# Substitutions in a minibinder against a flavodoxin-like protein

The target is a flavodoxin-like domain-containing protein from core chlorophytes.

Target sequence: MPFDSYYGVFASRHTEEVSYQIQEALGTAEPQDISEAELSSLEGFDGLVVGAPTWNTDSDEQRSGTAWDDVLTDISGLSLSGKPVAVYGLGDSVGYGDYYCDAMEEIYRHFKEAGANMVGHWPTDDYQHSGSKSVLDDGKFCGLALDVENEDDKTEDRIKGWVAQLKSEGF

Starting binder sequence: LPEIRVRRLGQKEPISVEEVVRNAREAVREYLREEGISEDDVEAIDVTVNPRGDGYAVKIILKNGRAIYLNYRVDENGKLVLIEW

Modelled complex:
């Protein structure tokens, strides 16, 4: 019964690189590209970590520009009642700071609709973006926001802190 | 290249489908050349343009079933520039 990990990427694959850092810290199974996944396999986990980058969009949909865009509707139809799911996202706080990590909320919303126990909400205190749809009504990110382009010196500590929190939230 | 299918996310129609197709075709051909991928290996191309009209998400579906996901911004000269993060 594994902690599973799925990611979406476009050409640069930075989200994949982060997935392996999370694997090392948390002990997930081998991270898998969501484009290659059998979606029914996402019902058989003890904990699930999912991640994606964000491209420049001011839309309710298609926020990652990855294979997530093809599957999220199907994911919302899965049977995930009570299973812990945590989301992370990569964004560019300088070039895309108005839409910082917006893809996290789209992914979060579809897994929540499938009945998952969404965990891994993260404070905004140490961030400098202008706006994000991933900041919930209580002022927290719905998942872990990372900026490997402009704040990569913070990536390791952010991941370690988040993983420690996840272990208290069902991982 | 196969016909490019275009979707525009909530745009007020500021850019024509014909212009989107022209821009995307140019960018895709450049990418395929740089990666050493034959145009004959491409099954389909889907392009999505963001609400502001300055971002293009391009999905290239290869005949072997694999997909390539590319994201571009539009620079001040109207040229597509590949996003690298």
């Amino acid at each position: 019964m594994p902690f599973d990990s799925y990611y979406g990427v476009f050409a640069s694959r930075h989200t994949e690189e982060v997935s392996y850092q999370i694997q090392e810290a948390l002990g997930t199974a081998e991270p898998q590209d969501i484009s290659e996944a059998e979606l029914s396999s996402l019902e058989g986990f003890d904990g699930l970590v999912v991640g994606a980058p964000t491209w420049n969009t001011d839309s309710d949909e298609q926020r990652s520009g990855t294979a997530w865009d093809d599957v999220l509707t199907d994911i919302s139809g899965l049977s995930l009642s009570g299973k812990p799911v945590a989301v992370y996202g990569l964004g560019d706080s300088v070039g895309y700071g108005d839409y910082y990590c917006d893809a996290m909320e789209e992914i979060y919303r579809h897994f929540k609709e499938a009945g998952a126990n969404m965990v891994g909400h993260w404070p905004t205190d140490d961030y400098q973006h202008s706006g994000s749809k991933s900041v919930l009504d209580d002022g927290k990110f719905c998942g872990l926001a990372l900026d490997v382009e402009n704040e990569d010196d913070k990536t390791e500590d952010r991941i370690k802190g988040w993983v420690a929190q996840l272990k208290s939230e069902g991982f | 290249l196969p016909e490019i299918r275009v979707r525009r996310l909530g745009q007020k129609e500021p850019i024509s489908v014909e212009e989107v197709v022209r821009n995307a075709r140019e960018a895709v051909r450049e990418y395929l050349r740089e990666e050493g991928i034959s145009e004959d290996d491409v099954e389909a191309i889907d392009v999505t343009v963001n609400p502001r009209g300055d971002g293009y998400a391009v999905k290239i579906i290869l005949k072997n079933g694999r997909a390539i996901y590319l994201n571009y911004r539009v620079d001040e000269n109207g040229k597509l520039v590949l996003i690298e993060w």

All structures are computed, and their implications for binding are predictions that no experiment has checked.

## 1. Y56F and R73Y

Together, Y56F and R73Y are expected to reduce affinity, so the starting binder remains the parent sequence. On binder strand 3, either ring at position 56 only grazes target Trp55. On strand 4, Tyr73 loses arginine's marginal contact with target Tyr96. Binder Leu9 also leaves target Gln62, but these small changes offer no clear explanation.

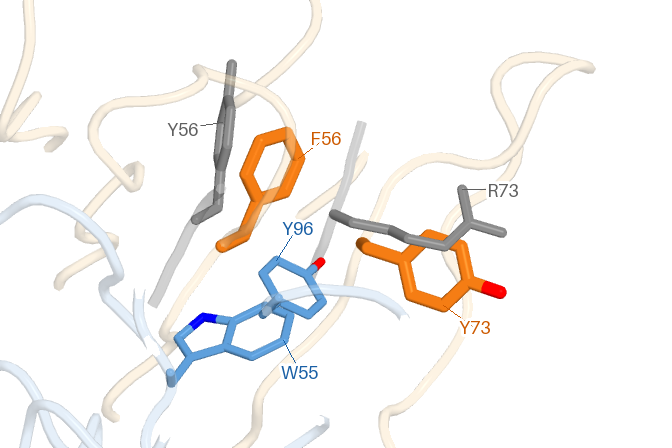
R73Y and Y56F near target Trp55 and Tyr96, with old side chains gray, new ones orange and target residues blue. Only one of the repeated predictions is pictured each time, with dashes for its possible hydrogen bonds; only those that persist from model to model count as bonds in the text.

## 2. A57F and Y69D

The candidate carrying A57F and Y69D is predicted to be very harmful to binding and is discarded. In the parent sequence, Ala57 on strand 3 rests against target Trp55, while Tyr69 on strand 4 covers target Thr66 and Ala67 and hydrogen-bonds to Asp70. The candidate cannot be placed reliably; crowding by phenylalanine and repulsion between the aspartates are both plausible causes.

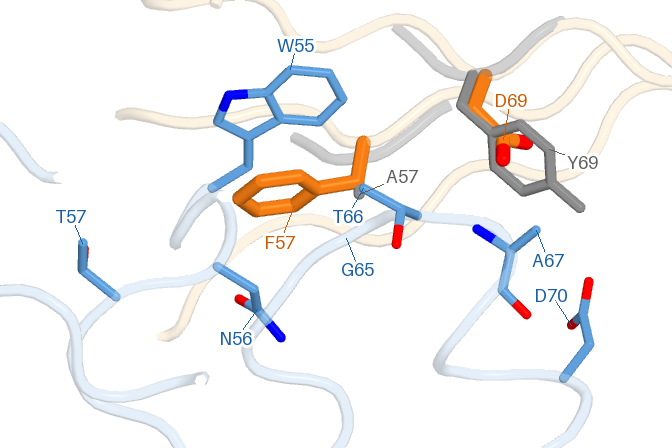
Y69D and A57F with target Trp55, Thr66, Ala67 and Asp70.

## 3. L9M and Y69R

L9M with Y69R is expected to hurt, and neither is kept. Binder Arg69 forms a salt bridge with target Asp70 and still meets Thr66, but loses Ala67. In a binder loop, Met9 only brushes target Ser59, Glu61 and Gln62, where leucine packs. The new charge pair apparently fails to repay the looser fit.

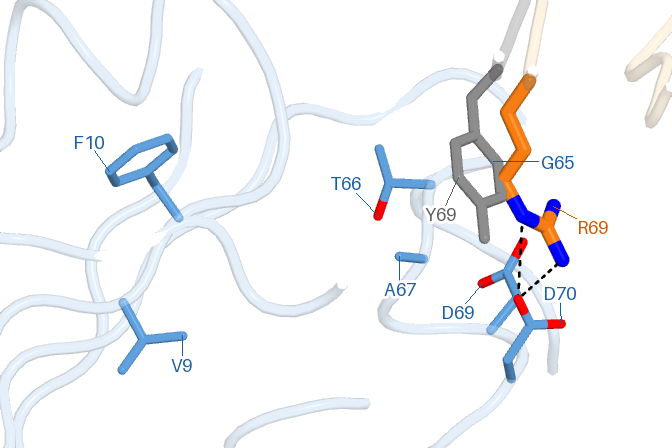
Y69R beside target Thr66, Ala67 and Asp70.

## 4. T48M and G55L

Combining T48M and G55L is expected to enhance affinity, and this candidate becomes the parent sequence. Binder Thr48, on strand 2, and Gly55, on strand 3, scarcely reach target Trp55. In a shifted pose, both replacements lie against it, with Met48 also meeting target Arg63 and Leu55 target Asn56. Better burial of the indole ring probably contributes, although neither substitution is tested alone.

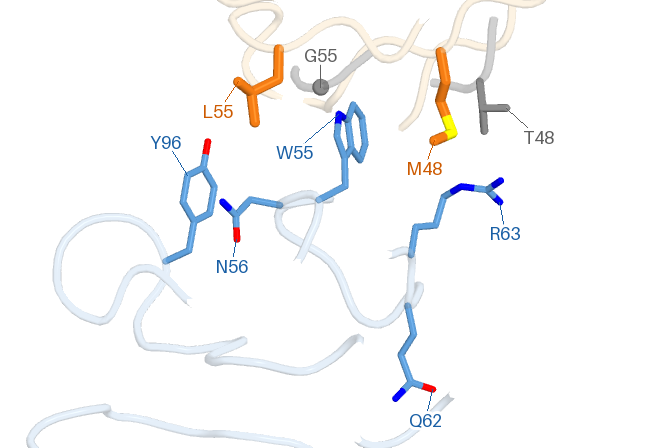
T48M and G55L around target Trp55, Asn56 and Arg63.

## 5. M48I, V49F and A57M

M48I, V49F and A57M are jointly expected to reduce affinity sharply and are dropped. Branched Ile48 hardly reaches target Trp55 and Arg63, which methionine contacts well. Binder position 49 stays peripheral, while Met57 keeps target Trp55 and adds Gly65. Lost reach at position 48 is a possible cause, though the others may contribute.

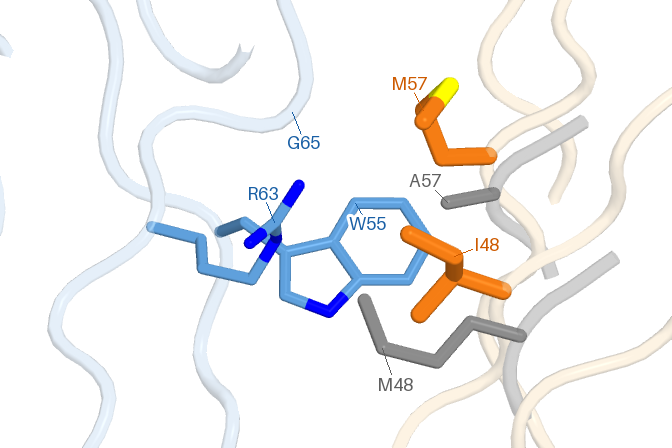
M48I and A57M with target Trp55, Arg63 and Gly65.

## 6. E84Q

E84Q is predicted to be harmless but without benefit, so the parent sequence stands. Near the binder's C terminus, Gln84 still leans on target Arg13 but cannot form glutamate's salt bridge. That charge pair seems to add little, perhaps because water competes for both partners.

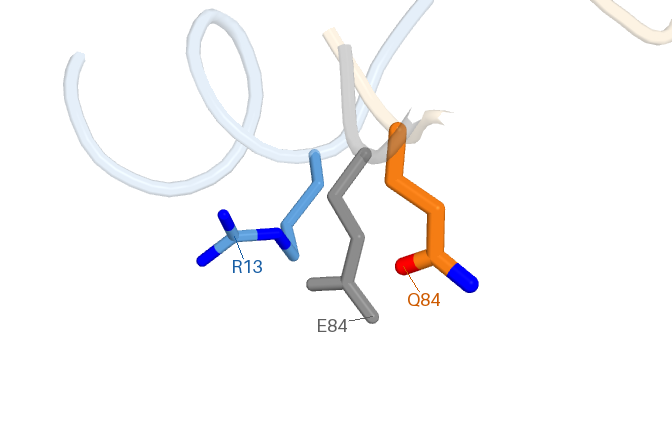
E84Q next to target Arg13.

## 7. A57P and K59R

Pairing A57P with K59R is expected to hurt severely, and both are rejected. In the parent sequence, these strand 3 residues contact target Trp55 and form a salt bridge with target Asp70, respectively. No dependable pose emerges for the candidate. Arginine preserves the charge, whereas proline lacks a backbone amide hydrogen and could disrupt the sheet.

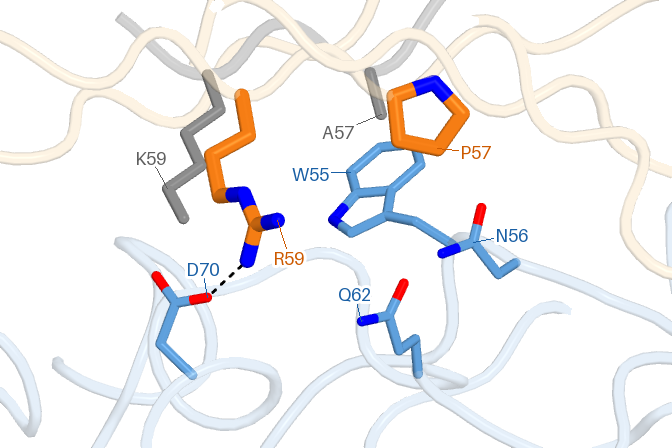
A57P and K59R with target Trp55 and Asp70.

## 8. A57L

A57L alone is predicted to be helpful and enters the parent sequence. Leucine keeps alanine's contact with target Trp55 and extends to Gly65. Binder Tyr69 also reaches target Gly65 while giving up packing against Asp70, and binder Trp85 gains target Ser64 and Gly65. The larger aliphatic side chain likely fills space left open beside the target glycine.

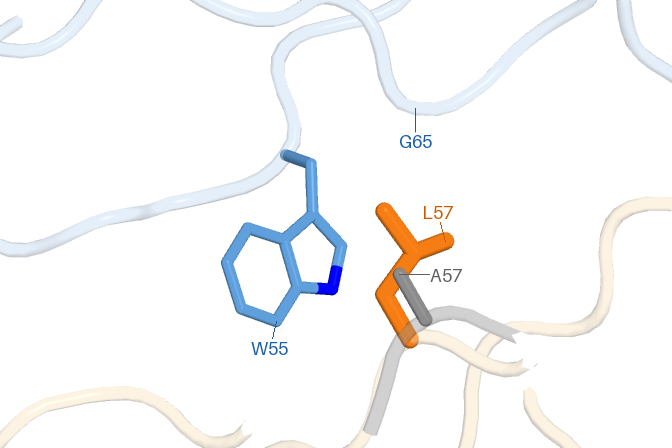
A57L beside target Trp55 and Gly65.

## 9. L57Q, Y69F and E84P

With L57Q, Y69F and E84P, affinity is expected to fall steeply, and the parent sequence is retained. Binder Gln57 keeps leucine's contacts and adds a hydrogen bond to target Arg63. However, Phe69 loses the hydrogen bond to target Asp70, Pro84 loses the salt bridge to target Arg13, and binder Trp85 loses its backbone bond to target His14. Since E84Q is tolerated, proline's backbone constraint is a likelier problem than the missing charge.

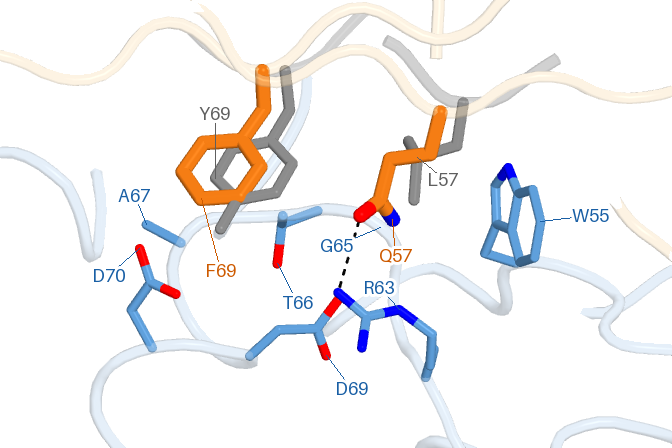
Y69F and L57Q among target Trp55, Arg63, Gly65 and Asp70.

## 10. E19K, D54E and A67H

The set E19K, D54E and A67H is expected to help, and all are carried forward. On binder strand 4, His67 hydrogen-bonds to target Asp70, where alanine has no stable contact. Loop residue Glu54 preserves aspartate's hydrogen bond to target Tyr96, and position 19 in helix 1 stays out of the interface. The histidine bond is a plausible explanation, but its effect is not isolated.

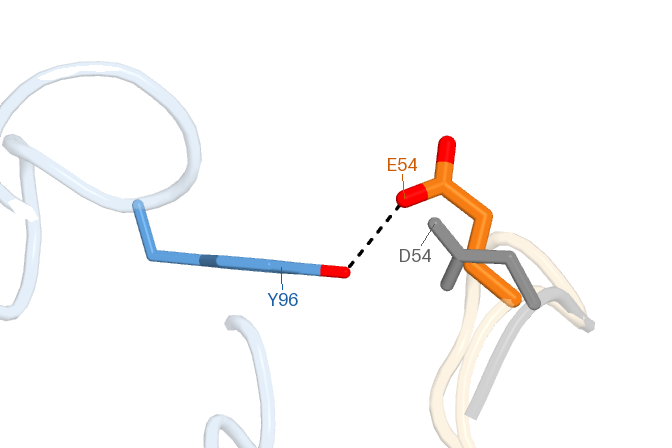
D54E next to target Tyr96.

## 11. R52Y

R52Y is predicted to be strongly harmful and is not adopted. From a binder loop, Arg52 lies against target Asp58 and Tyr96, forms a salt bridge with Asp58 and hydrogen-bonds to the Gly95 backbone. Tyrosine engages target Tyr99 instead, and binder Asn50 loses its hydrogen bonds to target Asn56 and Tyr96. Arginine thus appears to anchor the surrounding loop.

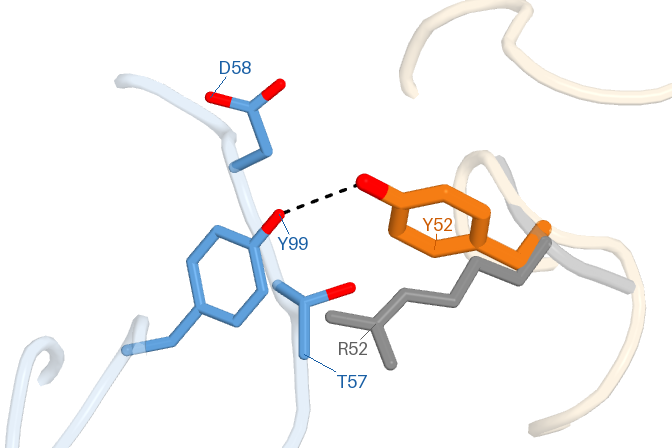
R52Y near target Thr57, Asp58 and Tyr99, with the old binder laid onto the new pose.

## 12. W85K

W85K is expected to reduce affinity, so tryptophan stays. The binder's terminal Trp85 nestles against target Pro53, Trp55 and Gly65, while its backbone hydrogen-bonds to Ser12, Arg13 and His14. Lysine merely skims target His14 and Glu149, suggesting that the ring helps hold this backbone in place.

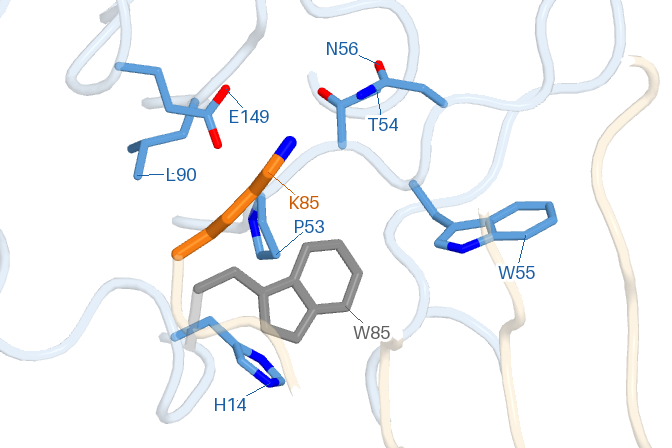
W85K with target His14, Pro53, Trp55 and Glu149.

## 13. P51W, Y69Q and E84Q

Introducing P51W, Y69Q and E84Q is expected to hurt greatly, and the candidate is set aside. Its placement is too uncertain to assign contacts. In the parent sequence, loop residue Pro51 touches target Asp58, Tyr69 covers target Gly65 to Ala67 and Asp70, and Glu84 only grazes target His14. Given the earlier neutrality of E84Q, a disturbed loop or the missing tyrosine ring is more suspect.

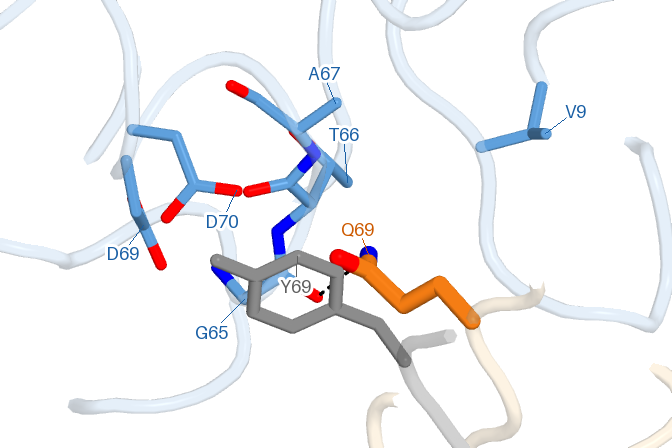
Y69Q with target Gly65, Thr66, Ala67 and Asp70.

## 14. L57A

The reversion L57A is expected to reduce affinity substantially, and leucine is retained. Alanine still meets target Trp55, but binder positions 57 and 69 both lose their packing against target Gly65. A hydrogen bond from binder Asn71 to that glycine's backbone appears to be a poor substitute for filling the space.

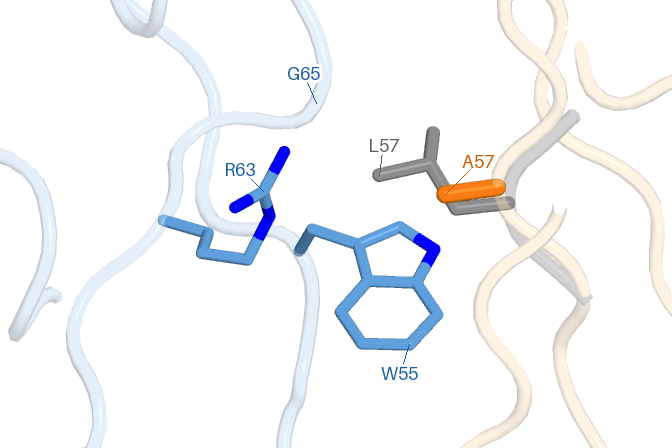
L57A near target Trp55, Arg63 and Gly65.

## 15. H67E, Y69S and N71Q

H67E, Y69S and N71Q, all on strand 4, are predicted to be very harmful together and are discarded. In the parent sequence, His67 and Tyr69 hydrogen-bond to target Asp70, and Asn71 to target Trp55. Without a trustworthy pose, the cause is conjectural: glutamate may repel target Asp70, and serine offers little of tyrosine's surface.

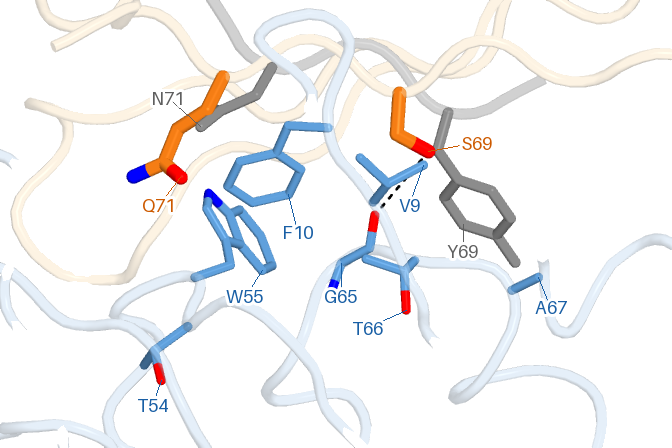
Y69S and N71Q with target Trp55, Gly65, Thr66 and Ala67.

## 16. M48H

On its own, M48H is expected to hurt considerably, leaving the parent sequence unchanged. Histidine trades methionine's packing against target Trp55 and Arg63 for a hydrogen bond to Gln62. Binder Asn50 also loses its bond to the target Asn56 backbone. A flexible, nonpolar chain seems to suit this site better than a polar ring.

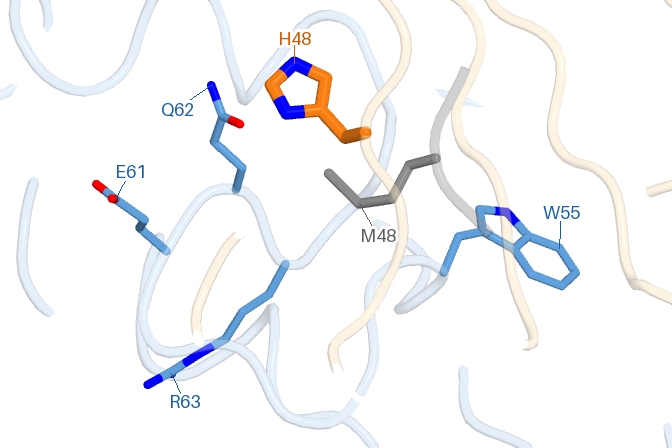
M48H among target Trp55, Gln62 and Arg63.

## 17. M48E, H67R and W85F

The combination of M48E, H67R and W85F is predicted to be harmful and is not kept. Binder Glu48 still meets target Trp55 and gains a salt bridge to Arg63, while binder Arg67 gains one to target Asp70. Phe85 preserves tryptophan's backbone bonds but exchanges target Gly65 for Thr54. These contacts do not readily explain the outcome; desolvating the new charges may cost more than pairing returns.

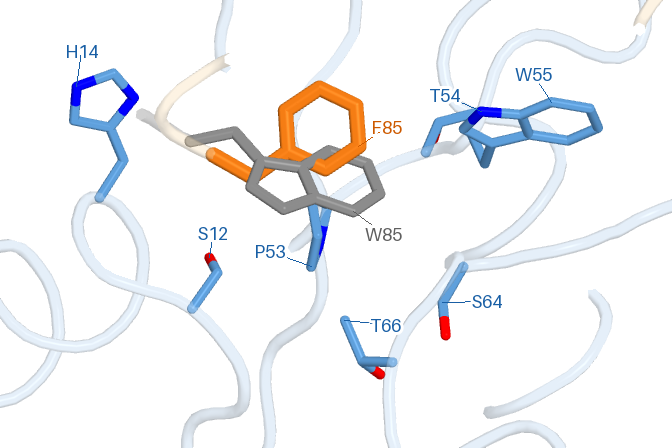
W85F with target Ser12, His14, Pro53, Thr54 and Trp55.

## 18. M48I, N50G and Y69F

M48I, N50G and Y69F are expected to reduce affinity greatly and are rejected. Binder Ile48 keeps target Trp55 but loses Arg63. Gly50 gives up asparagine's packing and its hydrogen bonds to target Asn56 and Tyr96. Phe69 packs as tyrosine does but lacks the hydroxyl that bonds to target Asp70. Any of these losses could contribute.

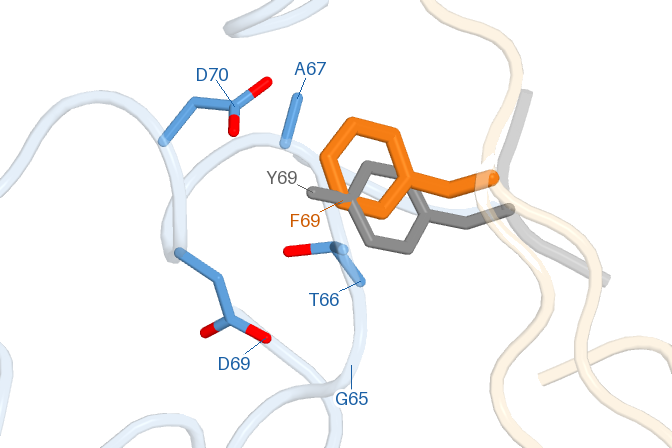
Y69F beside target Gly65, Thr66, Ala67 and Asp70.

## Final design and interface preferences

The best design is candidate 10, which accumulates E19K, T48M, D54E, G55L, A57L and A67H. It has a confidently modeled interface and is predicted to bind far better than the starting binder.

Final binder sequence: LPEIRVRRLGQKEPISVEKVVRNAREAVREYLREEGISEDDVEAIDVMVNPRGELYLVKIILKNGRHIYLNYRVDENGKLVLIEW

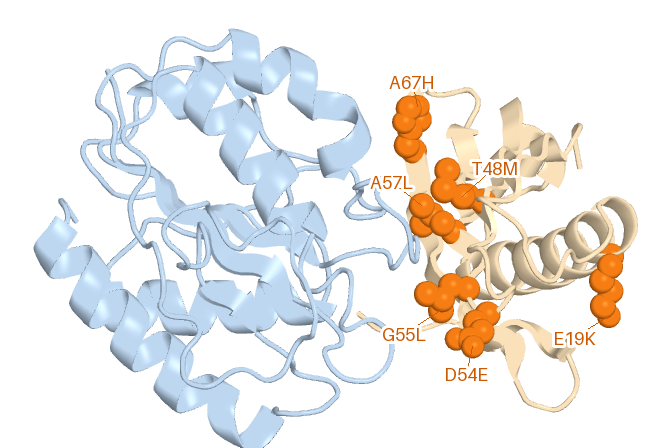
The final complex, with the target pale blue, the binder pale orange and side chains that differ from the start as orange spheres.

The predictions favor nonpolar enclosure of target Trp55 by binder Met48, Leu55 and Leu57, with Leu57 also reaching target Gly65. Single substitutions support Met48 and Leu57 most directly, along with Arg52 opposite target Asp58 and an aromatic residue at binder position 85, whose backbone pairs with target Ser12 to His14.

Around this core, the favored design hydrogen-bonds through Asn50 to target Asn56 and Tyr96, and presents Lys59, His67 and Tyr69 to target Asp70. Evidence for these positions comes only from combined substitutions.

The predictions argue against shrinking binder Leu57, placing a polar ring at position 48, replacing Arg52 with tyrosine or exchanging Trp85 for lysine. More tentatively, they disfavor proline in strand 3, replacement of Tyr69 and acidic residues facing target Asp70. Overall, they favor preserving close packing over trading it for a new salt bridge or hydrogen bond.